Interviewer: The target is the GIY-YIG domain of UvrABC system protein C from Dichelobacter nodosus.

Target sequence: TLSGVYQMRDQNGTVLYVGKAKNLRQRLSHYFQKTGLSVKTRALMRAVYDIQTTSTPTEAEALLLENNLIKQYQPKFNI

Starting nanobody, numbered sequentially along the chain: QVQLVESGGGLVRTGGSLRLSCAASGSSLKMRISKWYRQAPGLQREWIATILGSGSVIYASSVEGRFTGSRENEETVYLYLNNLEPEDTAVYYCEVLDIVEDRYYWGQGTQVTVSS

Here is the predicted structure of the unmutated complex.
Amino acid sequence: TLSGVYQMRDQNGTVLYVGKAKNLRQRLSHYFQKTGLSVKTRALMRAVYDIQTTSTPTEAEALLLENNLIKQYQPKFNI
Amino acid sequence: QVQLVESGGGLVRTGGSLRLSCAASGSSLKMRISKWYRQAPGLQREWIATILGSGSVIYASSVEGRFTGSRENEETVYLYLNNLEPEDTAVYYCEVLDIVEDRYYWGQGTQVTVSS
Repeated sequence: TLSGVYQMRDQNGTVLYVGKAKNLRQRLSHYFQKTGLSVKTRALMRAVYDIQTTSTPTEAEALLLENNLIKQYQPKFNI
Repeated sequence: QVQLVESGGGLVRTGGSLRLSCAASGSSLKMRISKWYRQAPGLQREWIATILGSGSVIYASSVEGRFTGSRENEETVYLYLNNLEPEDTAVYYCEVLDIVEDRYYWGQGTQVTVSS
């Protein structure tokens, strides 16, 4: 029910991917269901060690935060 | 060769608690991401929780606040089931993705039955 941003990190703490969602729980559940994962997404999940979430009051704030985190970390799985 | 074994199921009354265990053996497999699913007769399999390598847990909304996952080590995880309801009756499965071989491993499941 909360909008926000998530950061997927590897075992060394490196940010692999930054994403946003209108509903963080629903978006993250998608990654753990078996079907529909692309080759790139499977490679991402192979490397993921932890997922950090940050809730935001609005979707606009989630978008801004996502953009800032992508600029900051330039994660290799974000295009 | 990887073997996953779920255990800890049983018959409990409504409101009861159980601890499920999932243990992996095999020289190459470590539980970096492990998932719990359940399947009741006649229903589709339902994802209920994911335990990350860090020990952090992501829950399905249907079980949030009642179930707690934890990681003991790279080979064993637990799922604590609290405040059980008859609707929680199902076979509970542990699943691990082996990302080197790009395949899933499943145990045989453990039956949880919640009586009213």

Designer: All structures and binding effects here are computed, so however plausible, they remain unmeasured predictions.

Interviewer: What does R32K do in the nanobody's CDR1?

Designer: It is predicted to improve binding. Arginine hydrogen-bonds to target Q11, whereas lysine bonds to the backbone of target R46. The charge is unchanged, so the shorter side chain and its compact amino group may simply fit that backbone site better. R32K enters the baseline.

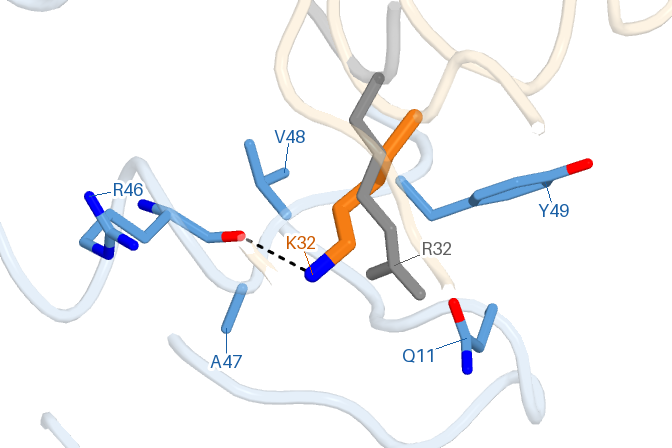
R32K near target Q11, R46 and Y49, with the old side chain gray, the new one orange and target residues blue. Dashes in these pictures mark polar contacts in a single prediction; a bond that most other predictions lack is treated as absent in the text.

Interviewer: How about L52I+Y104Q?

Designer: The predicted effect is strongly negative. In the baseline, L52 in CDR2 rests against target D50 and I51, and Y104 in CDR3 against target R46. The mutant has no reliable pose. Isoleucine's earlier branching or the loss of the aromatic ring could be responsible, but the pair doesn't separate them.

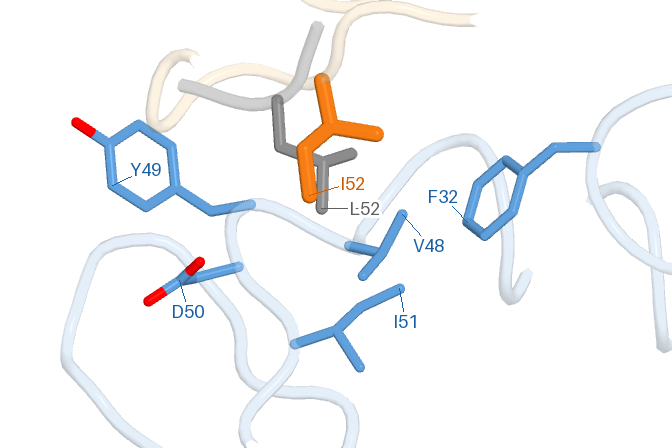
L52I beside target F32, D50 and I51.

Interviewer: And E101T+D102N, in CDR3?

Designer: The modelled interface is about as good as before, so the baseline stays. Neither residue at 101 has a stable target contact. N102 gives up aspartate's salt bridge with target R46 but keeps the hydrogen bond from its own backbone, suggesting that the charge is dispensable here.

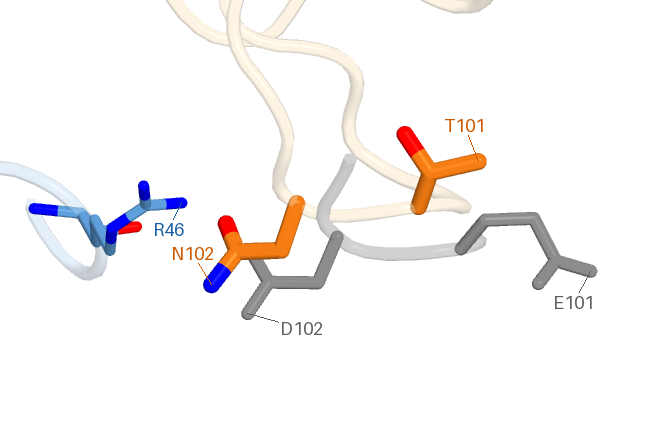
E101T+D102N with target R46.

Interviewer: What happens with G53P+L97R?

Designer: This design is far less likely to bind, by the model, and cannot be placed confidently. G53 in CDR2 had backbone hydrogen bonds with target Y49, and L97 in CDR3 lay against target R46. Proline restricts the backbone and lacks an amide hydrogen, while arginine brings like charges together. Either could do the damage.

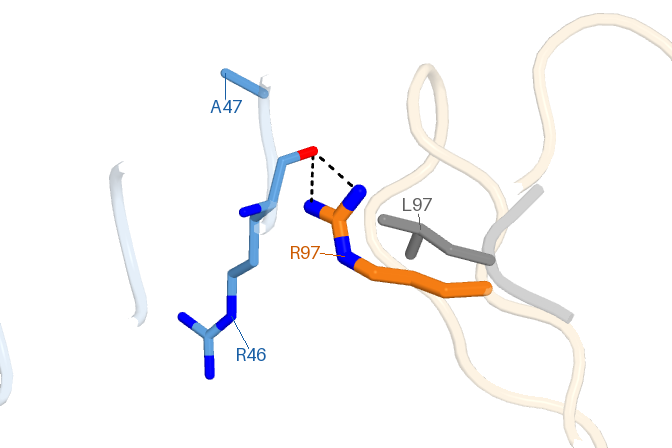
L97R near target R46 and A47.

Interviewer: What about D102Q alone?

Designer: It is predicted to impair binding. Glutamine only grazes target R46, losing both the salt bridge and the backbone hydrogen bond, and some packing elsewhere goes too. Since the asparagine design tolerates a neutral residue, the extra length seems the likelier problem.

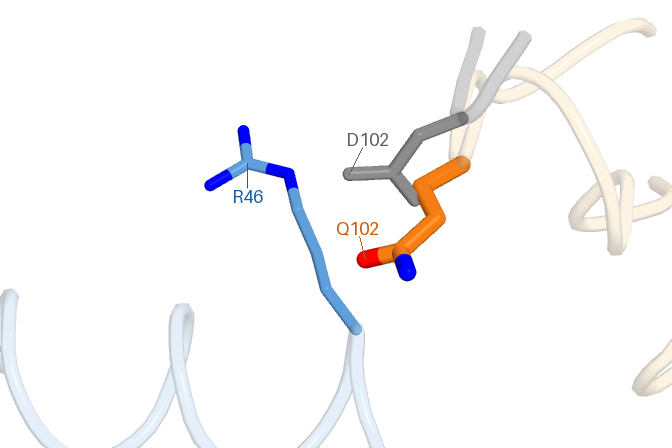
D102Q next to target R46.

Interviewer: And reversing the charge with D102R?

Designer: The modelled interface deteriorates. Arginine lies against target R46 but keeps neither of aspartate's polar contacts, and binder K32 loses its bond to that residue's backbone. A long, positive side chain probably sits poorly beside another arginine.

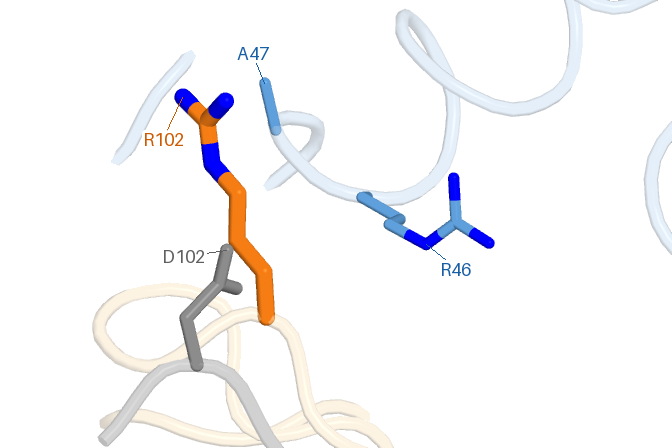
D102R with target R46 and A47.

Interviewer: How does L97F+I99P fare in CDR3?

Designer: Its predicted effect is strongly negative. F97 still contacts target R46, while P99 loses isoleucine's faint touch on target Q11 and Y49. Binder K32 and D102 both lose their hydrogen bonds to R46. The larger ring or the stiffer loop may be disturbing that cluster.

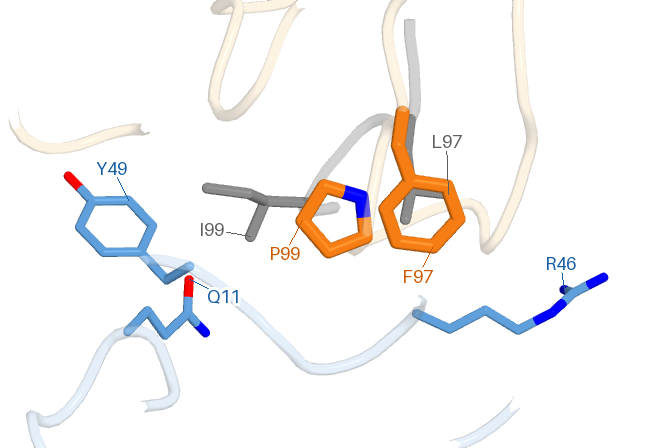
L97F+I99P near target Q11, R46 and Y49.

Interviewer: What does T50L do in CDR2?

Designer: It makes binding much less likely, by the model. Leucine meets target F32 just as threonine does, but the pose shifts. The nanobody's framework W47 leaves target F32 and Q33 and picks up R25, and binder K32 loses its hydrogen bond. I infer that leucine is too bulky here, even against a hydrophobic partner.

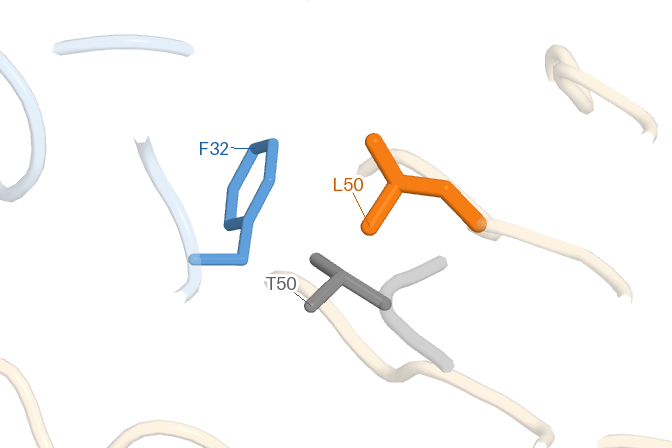
T50L against target F32.

Interviewer: And I33T, in CDR1?

Designer: The modelled interface improves, and I33T joins R32K in the baseline. Isoleucine brushes target M45, R46 and V48, and threonine brushes only V48. A smaller, more polar residue may suit this margin, though the contacts don't explain the gain.

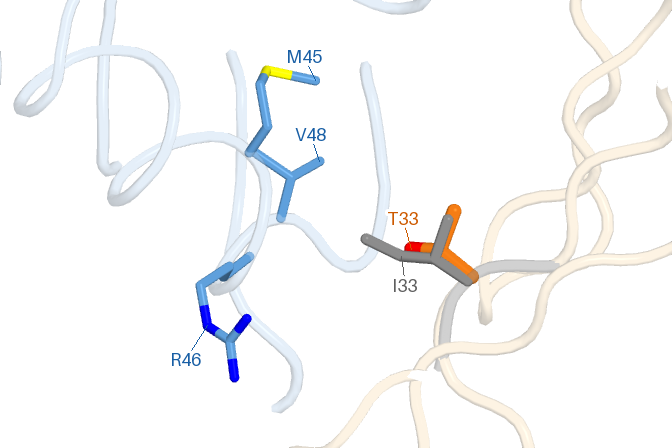
I33T near target M45, R46 and V48.

Interviewer: What comes of I99A+V100L?

Designer: The predicted effect is essentially neutral, and the baseline stands. Alanine drops the light contact with target Q11 and Y49, and neither residue at 100 engages the target consistently. This part of CDR3 appears to contribute little in this design.

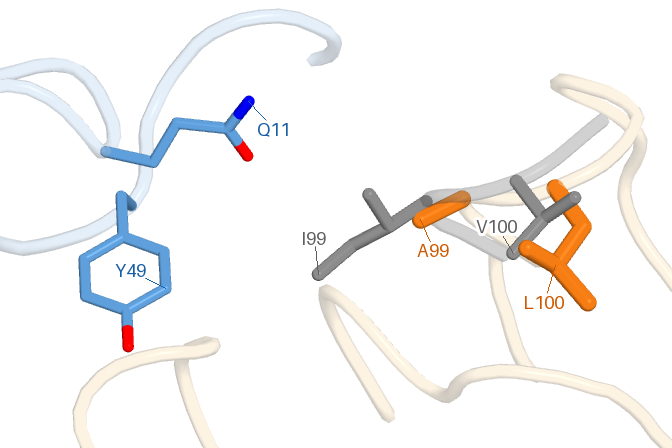
I99A+V100L with target Q11 and Y49.

Interviewer: What if the binder takes K32D?

Designer: That is predicted to impair binding. Aspartate loses the hydrogen bond to the backbone of target R46 and only skims Y49. The salt bridge between binder E95 and target K34 also disappears. A short acid presumably cannot replace lysine as a donor to a backbone carbonyl.

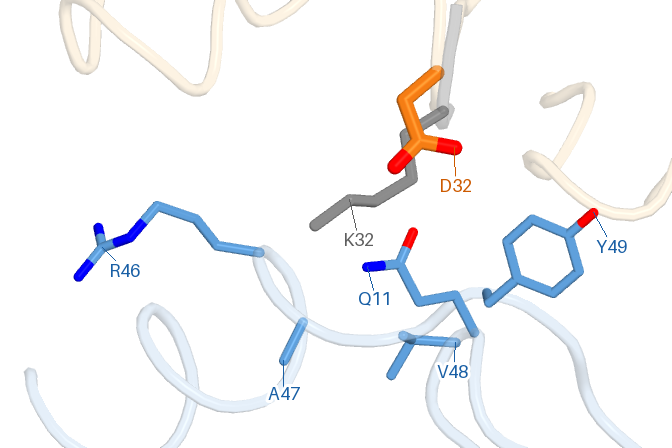
K32D near target R46, V48 and Y49.

Interviewer: And Y104D?

Designer: It is about as likely to bind as the baseline, by the model, and isn't kept. Tyrosine's packing against target R46 gives way to a salt bridge with it. The two may be worth about the same, since exposed charge pairs compete with water.

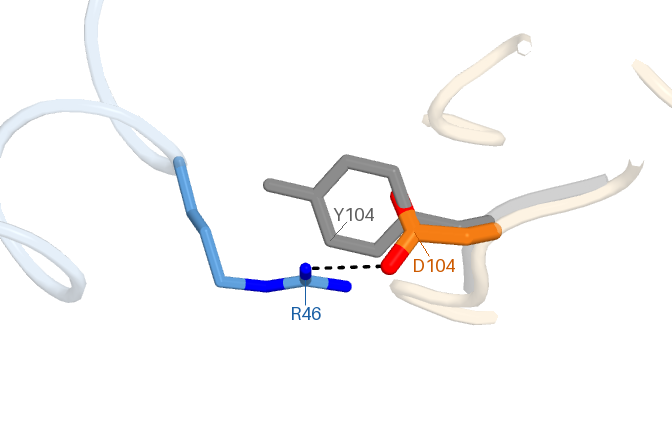
Y104D beside target R46.

Interviewer: What does G53H+S56R do in CDR2?

Designer: The predicted effect is positive, and both mutations enter the baseline. H53 trades glycine's backbone hydrogen bonds with target Y49 for packing against it. At 56, serine's bond to target D50 is replaced by arginine's to the backbone of target I51. Binder K32 and I99 also settle against Y49, while S54 stops packing there. Fuller enclosure of the tyrosine and arginine's longer reach could both help, but neither mutation is tested alone.

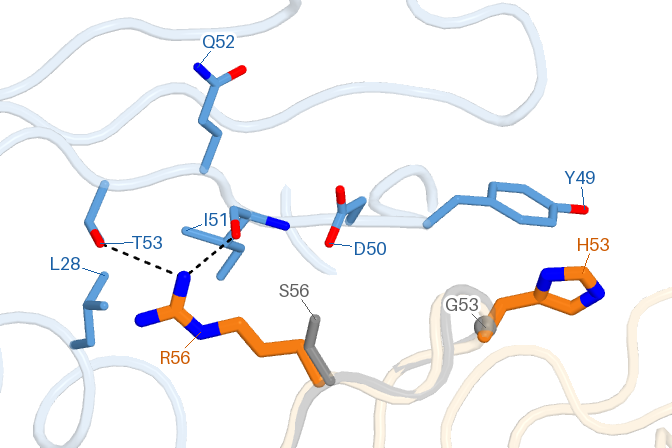
G53H+S56R along target Y49, D50, I51, Q52 and T53.

Interviewer: How does K32S compare with that baseline?

Designer: The modelled interface deteriorates sharply. Serine makes only a glancing contact with target V48, losing both the bond to R46's backbone and the packing on Y49. Binder I99 leaves Y49 as well. Serine can donate a hydrogen bond, but seems too short to do lysine's job.

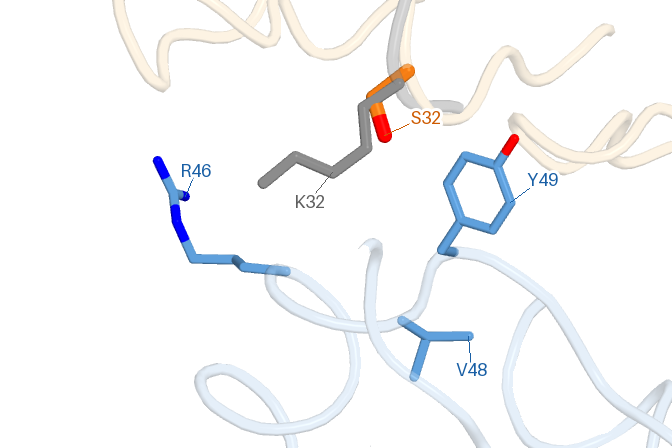
K32S with target R46, V48 and Y49.

Interviewer: And S54K, in CDR2?

Designer: It is predicted to impair binding severely. Serine makes a backbone-to-backbone hydrogen bond with target Y49 and also bonds to D50. Lysine lies against both residues but keeps neither bond, and forms no salt bridge despite the nearby acid. Close fit apparently matters more here than opposite charge.

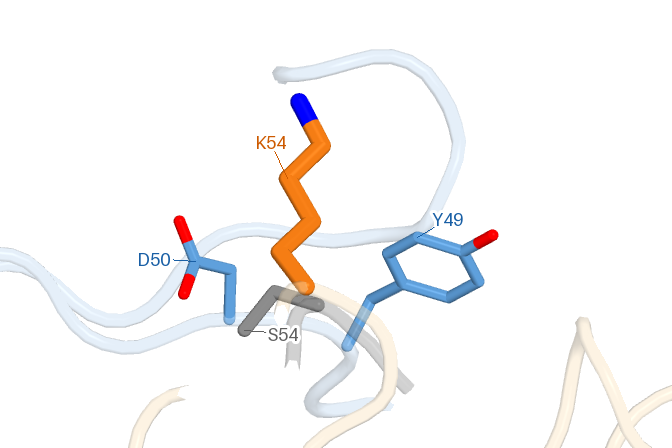
S54K beside target Y49 and D50.

Interviewer: What about D102I?

Designer: Binding becomes far less likely, by the model, and no trustworthy pose emerges. Aspartate had a salt bridge and a backbone hydrogen bond with target R46. Isoleucine cannot pair with that charge, and its branched, hydrophobic side chain may also distort the loop. That fits the apparent preference for a short, polar residue.

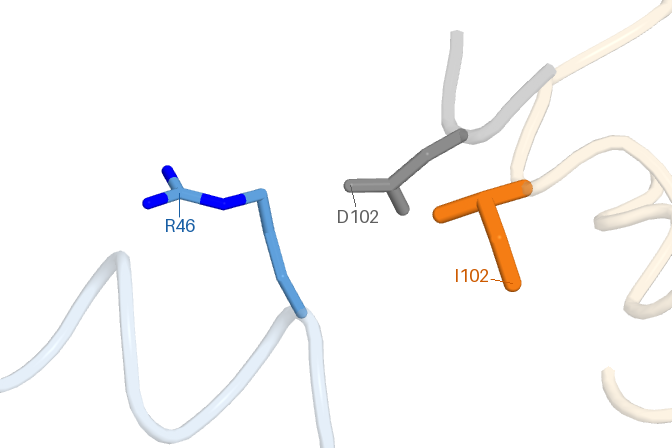
D102I near target R46.

Interviewer: And T50L on the present baseline?

Designer: The predicted effect is again strongly negative. Leucine keeps contact with target F32, but the pose moves, binder W47 and I58 come off that ring, and binder K32 leaves target Y49. Similar shifts on two baselines support the idea that space is tight at this position.

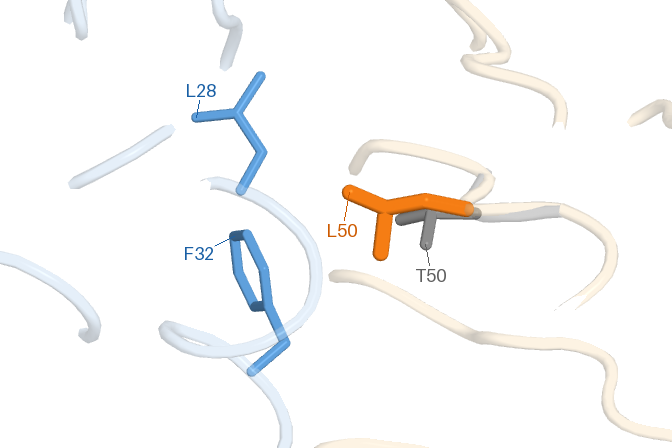
T50L near target L28 and F32, with the old binder laid onto the new pose.

Interviewer: Which design comes out best overall?

Designer: The one carrying R32K+I33T+G53H+S56R. It is far more likely to bind than the starting nanobody, by the model, and its interface is predicted with confidence.

Final sequence: QVQLVESGGGLVRTGGSLRLSCAASGSSLKMKTSKWYRQAPGLQREWIATILHSGRVIYASSVEGRFTGSRENEETVYLYLNNLEPEDTAVYYCEVLDIVEDRYYWGQGTQVTVSS

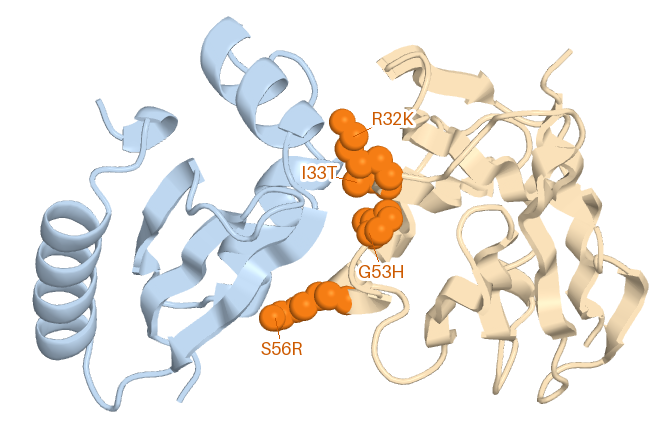
The whole final complex, with the target pale blue, the binder pale orange and side chains that differ from the start as orange spheres.

Interviewer: So what does this target want from a binder?

Designer: The predictions favor a close fit at three places. On the helical patch, target F32 is surrounded by binder W47, T50, L52 and I58, with binder E64 pairing with target R25 nearby. Position 50 does better with threonine than with the bulkier leucine.

Along the target strand from Y49 to I51, they favor a small, hydrogen-bonding serine at binder 54, with H53 and R56 supported as a pair.

Around target R46, they favor lysine at binder 32, long enough to bond to the backbone and lie against Y49, with threonine beside it at 33. Binder L97 supplies packing, and 102 suits a short, polar residue, aspartate or probably asparagine. Positions 99 to 101 and 104 tolerate some substitutions without gain.

The models argue against short side chains at 32, lysine at 54, and long or hydrophobic residues at 102. Prolines at 53 and 99 and replacements of L52 and L97 are suspect, though each appears only in a double mutant. A new salt bridge alone does not guarantee better predicted binding.